# Fitting a minibinder to a cyanobacterial nucleotidyltransferase

The site on this Cyanophyceae nucleotidyltransferase poses a problem of mixed chemistry. Its largely helical surface places hydrophobic side chains beside acidic ones, so a binder must cover nonpolar patches without stripping water from charged groups and leaving them unpaired.

Target sequence: MATNRDAEAILDIVDAAQQIQRAVRALTLEAFQSDREKQAAVLYFYIIIGEATKRVSTELRSQFPDIPWRDMAGLRDIAAHQYDRVDLETIWIITQTSIPDLLTRLEPLLEPPEESQ

Starting sequence of the 77-residue binder: PISEENKDQVVRLFARRFPDADDEVLERFRRLLDRVDESSNSGWVLLRILRGIDEAPEGMSASEAVEQFSDLVRAAQ

Co-folded model of the target and the binder:
């Protein structure tokens, strides 16, 4: 299983991904494009995912080669670019596609949290 | 899987970035997006395509872009 440092990184990734999903729940693309607070929150959590992914050890990545670690780390770069209309649409599309997939792939790495079940 | 709505949006982003794209090139790109669904990593392959649209050199034609993205999809298999 993961080290303490790896476990913390995985939990940070999962929490940030869930926060992204919560932030955009029940929004349309147009609503997202018009809501600077939601945009800022989503972009912040994308940066968290990318940075936390970089903290995951080579050993853990080797154990789960089907998880797209490199692409996940690259999520920071998307969020760090200036966000014109193209970048927000990209964020929206990735939120609808990659974020659910990421959560599914990371589930086996989580230890069940007894207090939060 | 990529929803049809999301595929439509990606095609619009492509057309905006490559205004020289005619209907034939846009149809080729749309069919390429359908092939992305065949990958187990479809959302992540889509991310790579979206980054390629954003980062494309100023002089790249729409047809050249579709060829480059086609190579990217093939490599992801």
């Amino acid at each position: 299983m993961a080290t303490n440092r790896d476990a913390e990184a995985i939990l940070d990734i999962v929490d940030a991904a869930q926060q992204i999903q919560r932030a955009v729940r029940a929004l349309t693309l147009e609503a997202f494009q018009s809501d600077r607070e939601k945009q800022a929150a989503v972009l912040y959590f994308y940066i968290i995912i990318g940075e936390a992914t970089k903290r995951v050890s080579t050993e853990l990545r080797s154990q789960f080669p089907d998880i797209p670690w490199r692409d996940m780390a690259g999520l920071r770069d998307i969020a760090a670019h200036q966000y014109d209309r193209v970048d927000l649409e990209t964020i929206w599309i990735i939120t609808q596609t990659s974020i659910p997939d990421l959560l599914t792939r990371l589930e086996p790495l989580l230890e069940p949290p007894e207090e939060s079940q | 899987p990529i929803s049809e709505e999301n595929k439509d949006q990606v095609v619009r982003l492509f057309a905006r970035r490559f205004p020289d794209a005619d209907d034939e090139v846009l149809e080729r790109f749309r069919r390429l997006l359908d092939r992305v669904d065949e990958s187990s990593n479809s959302g992540w392959v889509l991310l790579r395509i979206l980054r390629g649209i954003d980062e494309a050199p100023e002089g790249m034609s729409a047809s050249e872009a579709v060829e480059q993205f086609s190579d990217l999809v093939r490599a992801a298999q």

The binder meets the target mainly through its first and third helices. All structures here are models, and every effect on binding comes from calculation rather than experiment. Each step makes one change to the parent sequence, the best binder up to that point.

Step 1. Binder Gln9 to Trp replaces a first-helix residue that hydrogen-bonds to target Glu89 and rests against Ile93. Predicted binding is much weaker, and the change is dropped. No reliable arrangement of the complex emerges, so a poor fit for the bulky indole is only a conjecture.

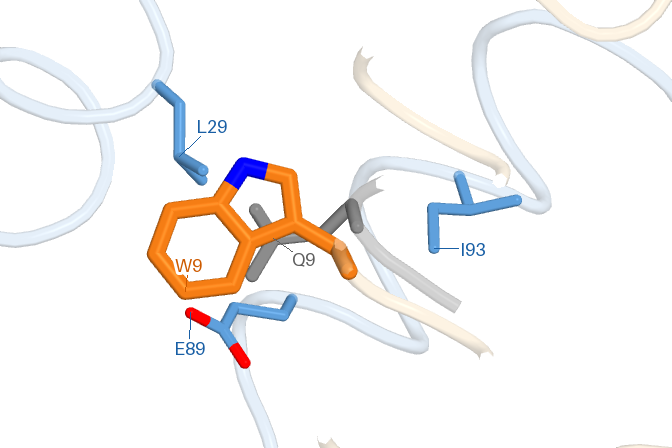
Gln9 to Trp near target Leu29, Glu89 and Ile93, with the old side chain gray, the new one orange and target residues blue. Dashes in these pictures mark polar contacts in a single prediction; the text follows the consensus of the predictions, so the two can differ.

Step 2. On the binder's third helix, Arg48 to Tyr alters a residue that forms a salt bridge with target Asp71. The calculation strongly disfavors it. The binder cannot be placed with confidence, though losing the charge pair is a plausible cause.

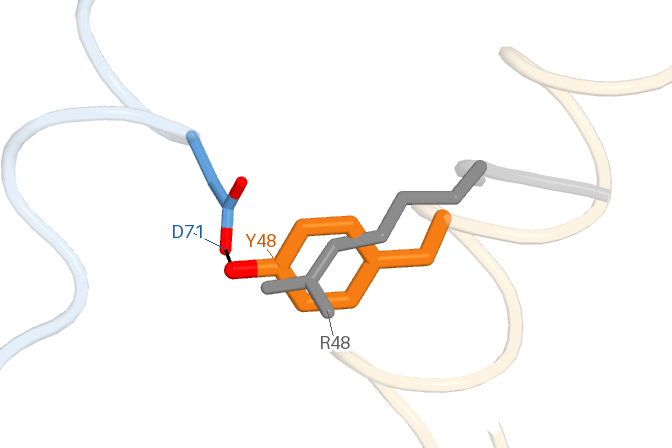
Arg48 to Tyr beside target Asp71.

Step 3. Gln9 to Tyr again replaces the binder's amide next to target Glu89 and Ile93. This variant underperforms in silico. Tyrosine touches target Leu29 and Ile93 but makes no hydrogen bond to Glu89, suggesting that the new packing does not repay the lost contact.

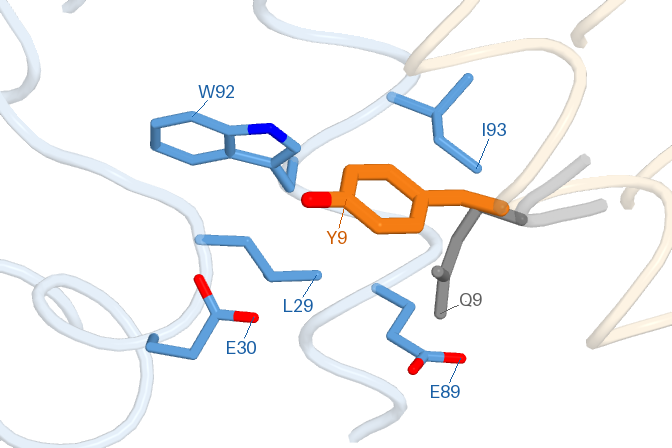
Gln9 to Tyr among target Leu29, Glu89, Trp92 and Ile93.

Step 4. Leu13 to Val shortens a first-helix side chain that lies against target Glu89. Predicted affinity increases, and Val13 enters the parent sequence. Valine touches both Asp87 and Glu89 of the target. Meanwhile binder Leu47 reaches target Asp71 and Leu75, and binder Leu46 leaves target Ile93. The smaller residue may let the helices settle differently on the surface.

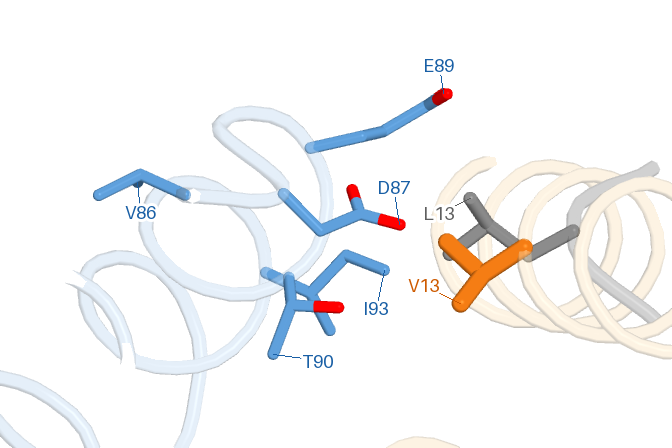
Leu13 to Val near target Asp87, Glu89, Thr90 and Ile93.

Step 5. Trp44 to Phe shrinks a third-helix ring that contacts target Pro68, Asp71, Met72, Leu75, Ser98 and Leu102 and hydrogen-bonds to Asp101. The variant outperforms the parent sequence in silico and replaces it. Phenylalanine gives up Leu75 and Ser98, and touches Asp101 without a hydrogen bond. The backbone of binder Gly43 now bonds to that aspartate, and binder Asn6 meets target Thr97. These gains may offset the losses, which include binder Val13's contact with target Asp87 and binder Arg51's salt bridge to target Asp77.

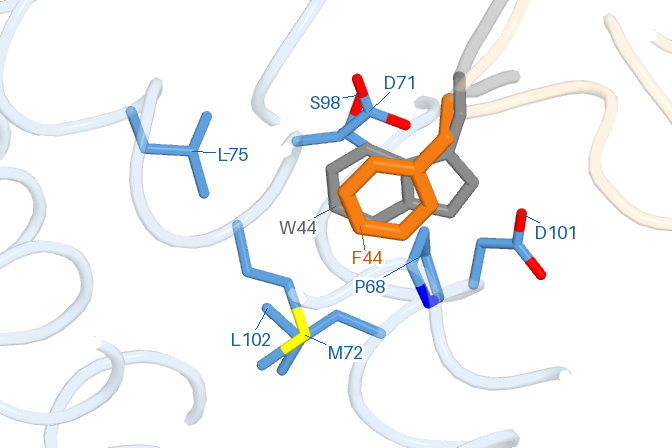
Trp44 to Phe among target Pro68, Asp71, Met72, Asp101 and Leu102.

Step 6. Asp54 to Asn neutralizes a third-helix residue that at this stage hydrogen-bonds to target His81 and Gln82. Predicted affinity decreases, so Asp54 stays. Asparagine finds no lasting partner, and binder Leu47 loses target Ile78. The carboxylate is probably the better hydrogen-bond acceptor here.

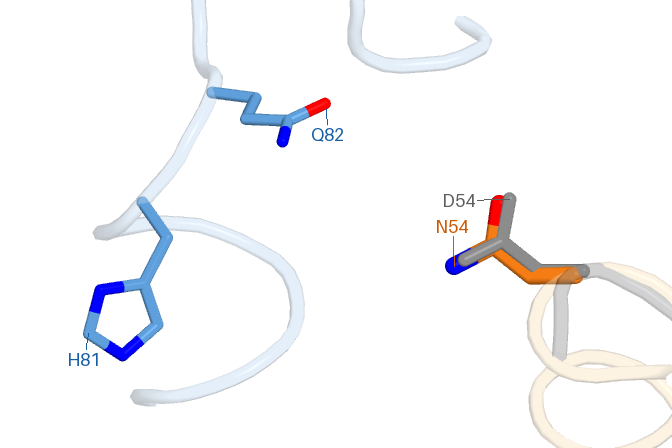
Asp54 to Asn beside target His81 and Gln82.

Step 7. Arg48 to Tyr recurs, now in a binder carrying Val13 and Phe44, where the arginine both lies against target Asp71 and pairs with its charge. The variant underperforms by a wide margin in silico. Tyrosine touches Asp71 and hydrogen-bonds to it, but a neutral hydroxyl seems a poor substitute for a cation. Binder Phe44 also trades target Asp71 and Met72 for Arg105, and binder Leu47 loses target Ile78.

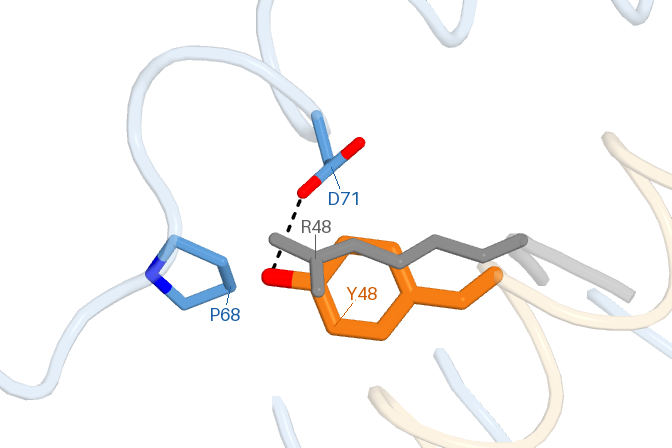
Arg48 to Tyr near target Pro68 and Asp71.

Step 8. Arg51 to Gly removes a third-helix side chain that rests on target Ile78. Predicted affinity decreases sharply, and the arginine is kept. Glycine only grazes Ile78, and binder Phe44 and Leu47 shift their contacts as in step 7. Lost packing and glycine's low helix propensity may both contribute.

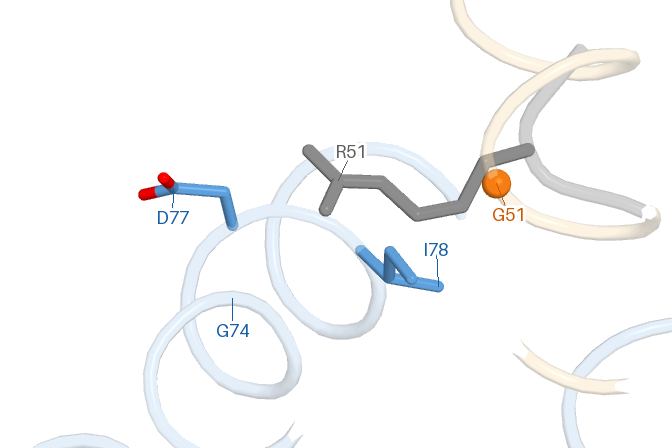
Arg51 to Gly near target Gly74, Asp77 and Ile78.

Step 9. Leu50 to Met replaces a branched third-helix residue that contacts target Thr90 and Ile93. The change is heavily disfavored by the calculation and is set aside. Methionine retains only Thr90, which suggests that its flexible chain fits this patch less well despite being hydrophobic too.

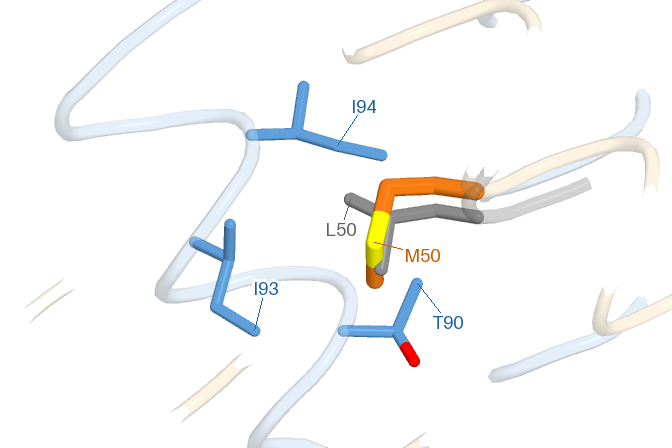
Leu50 to Met against target Thr90, Ile93 and Ile94.

Step 10. On the first helix, Arg16 to Gln changes a residue that forms salt bridges with target Asp87 and Glu89. Predicted binding is far weaker, so Arg16 remains. Glutamine makes no persistent contact with the target, probably because it lacks the reach and charge to engage these carboxylates.

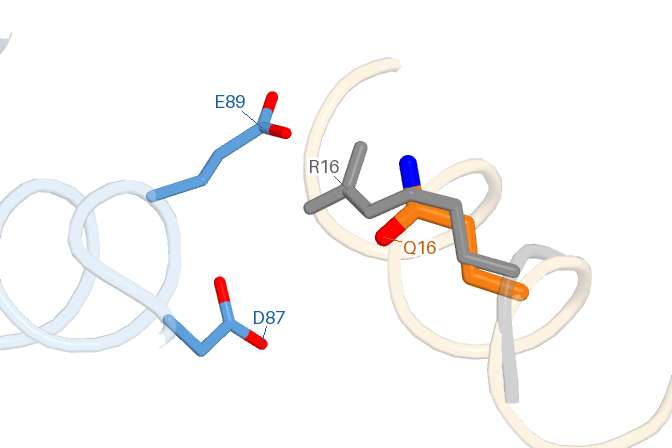
Arg16 to Gln opposite target Asp87 and Glu89.

Step 11. Gln9 to Phe puts a nonpolar ring where the binder's glutamine now lies against target Glu89 and Ile93. In silico, it greatly underperforms the parent sequence, which stands. The model yields no trustworthy contacts, but together with tryptophan and tyrosine, this result suggests that aromatic bulk suits the position poorly.

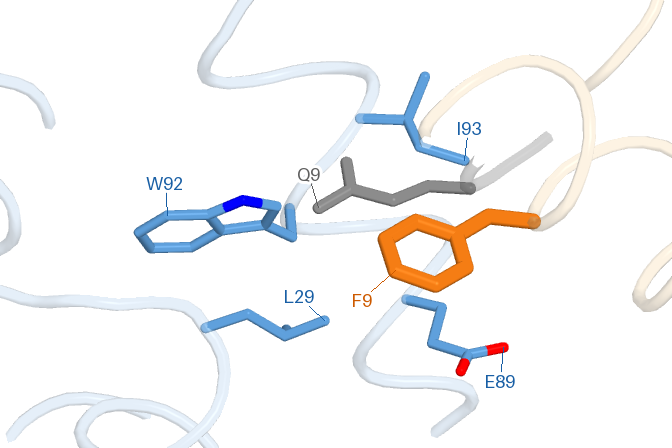
Gln9 to Phe among target Leu29, Glu89, Trp92 and Ile93.

Step 12. Gly43 to Ala adds a methyl group to a third-helix residue whose backbone hydrogen-bonds to target Ser98 and Asp101. The calculation favors the change, and it is carried forward. Alanine keeps the Ser98 bond and rests against Asp101. Binder Val13 regains target Asp87 and binder Arg51 its bridge to target Asp77, while binder Phe44, Leu47 and Asp54 lose target Leu102, Ile78 and Gln82, respectively. Added packing and a steadier helix could explain the net gain.

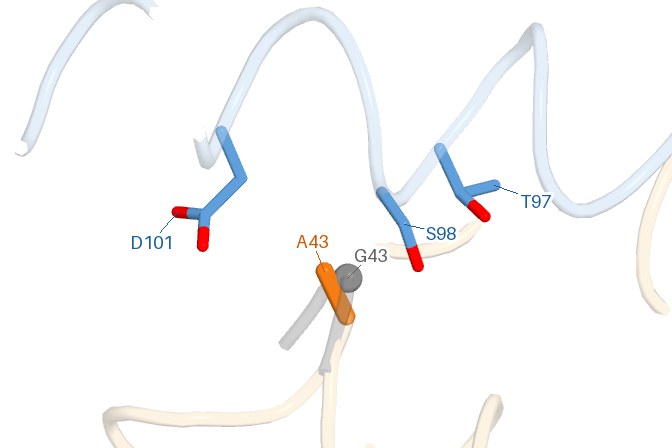
Gly43 to Ala beside target Thr97, Ser98 and Asp101.

Step 13. Leu50 to Met is repeated in the Ala43 binder, where the leucine touches target Thr90, Ile93 and Ile94. Predicted binding is weaker, and leucine stays. Methionine misses Ile94, so once more it appears to cover less of the patch.

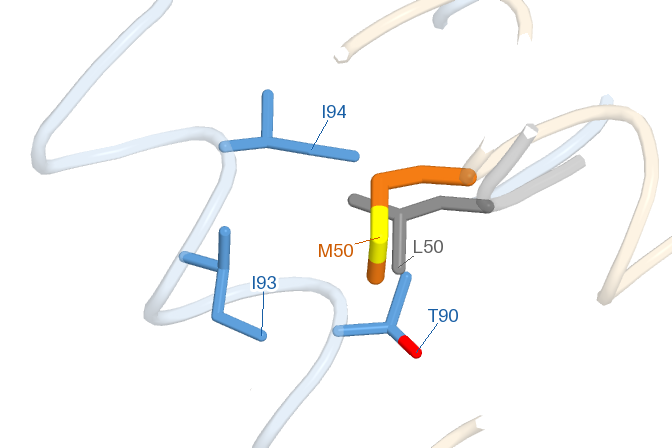
Leu50 to Met with target Thr90, Ile93 and Ile94.

Step 14. Leu50 to His brings a polar ring to the same target residues, Thr90, Ile93 and Ile94. A large decrease in predicted affinity leaves the parent sequence as it is. The modelled complex is too uncertain to interpret, although burying imidazole against isoleucines would probably be costly.

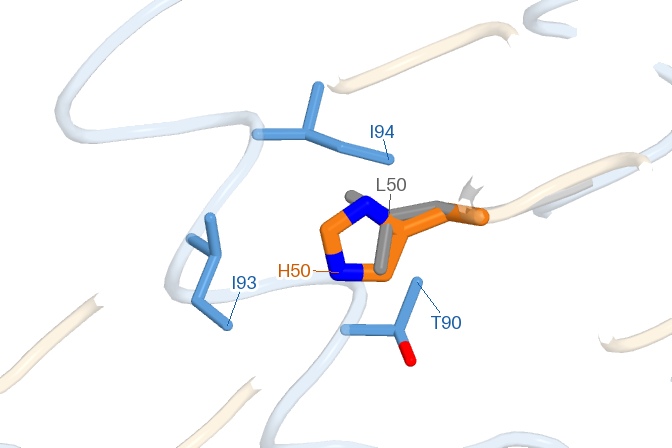
Leu50 to His near target Thr90, Ile93 and Ile94.

Step 15. Phe44 to Trp reverses step 5, replacing a ring that now touches target Pro68, Asp71, Met72 and Asp101. Predicted binding is stronger, and Trp44 rejoins the parent sequence. The indole recovers target Leu75, Ser98 and Leu102 and the hydrogen bond to Asp101. Binder Ala43 gains target Thr97, and binder Leu47 regains target Ile78. Only Ala43 distinguishes this comparison from step 5, so the preferred ring appears to depend on its neighbor.

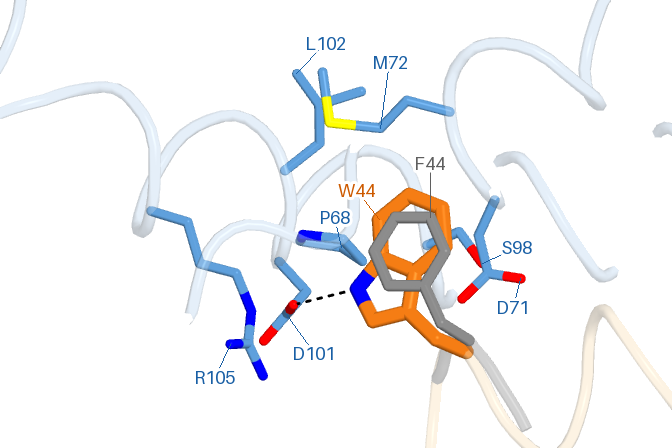
Phe44 to Trp among target Pro68, Met72, Ser98, Asp101 and Leu102.

Step 16. Arg48 to Ile puts a branched hydrocarbon in place of the binder side chain that contacts and ion-pairs with target Asp71. The calculation strongly disfavors this variant, and it is discarded. Isoleucine scarcely reaches Asp71. As with tyrosine, the missing positive charge is the likely reason.

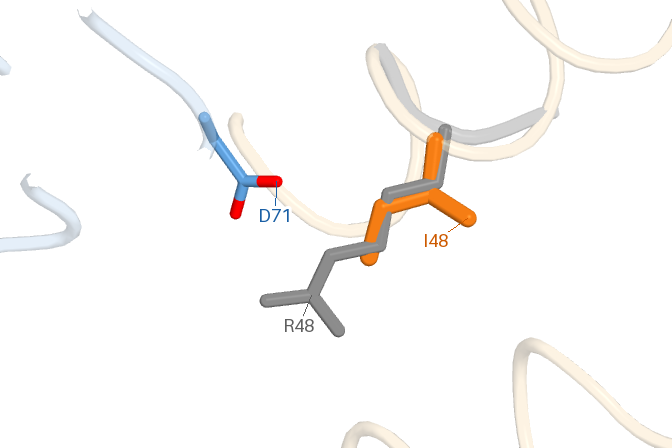
Arg48 to Ile beside target Asp71.

Step 17. Arg51 to Lys exchanges cations where the binder forms a salt bridge with target Asp77 and leans on Ile78. Predicted affinity is essentially unchanged, and the parent sequence keeps arginine. Lysine preserves both interactions, although binder Arg48 loses its packing against target Asp71. Either long, positive side chain seems to serve.

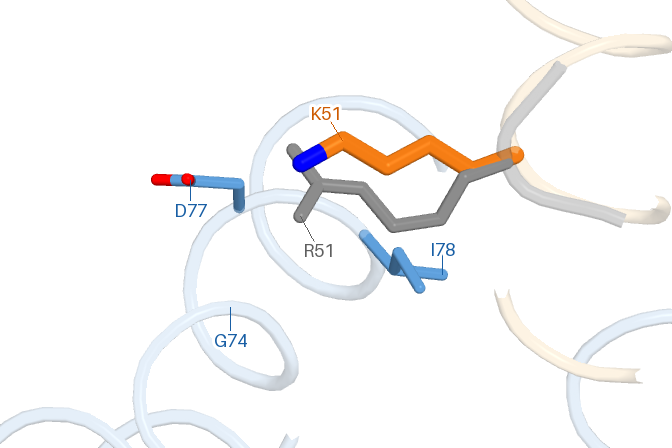
Arg51 to Lys near target Gly74, Asp77 and Ile78.

The best design is that of step 15, which far outperforms the start in silico and has a confidently modelled interface. Its net changes are Leu13 to Val and Gly43 to Ala.

Final sequence: PISEENKDQVVRVFARRFPDADDEVLERFRRLLDRVDESSNSAWVLLRILRGIDEAPEGMSASEAVEQFSDLVRAAQ

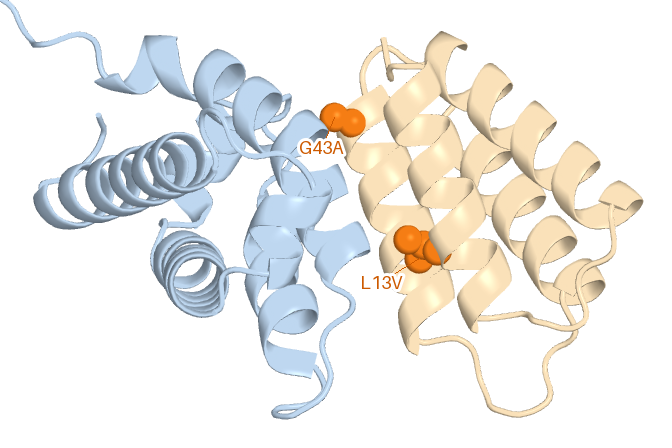
The final complex, with the target pale blue, the binder pale orange and the changed side chains, Val13 and Ala43, as orange spheres.

For this target, the predictions favor a closely fitted hydrophobic face on the binder's third helix. Ala43 sits against target Thr97 and Asp101, Leu47 covers target Leu75, Ile78 and Ile94, and Leu50 covers target Thr90, Ile93 and Ile94. Binder position 44 carries an aromatic ring, preferably tryptophan when alanine precedes it.

Around that face, the predictions favor long cations opposite the target's acids: binder Arg16 for Asp87 and Glu89, Arg48 for Asp71, and arginine or lysine at 51 for Asp77. They also prefer valine to leucine at binder position 13, aspartate to asparagine at 54, and glutamine to the aromatics tried at 9. They argue against methionine or histidine at 50 and against the uncharged replacements tried at 16, 48 and 51.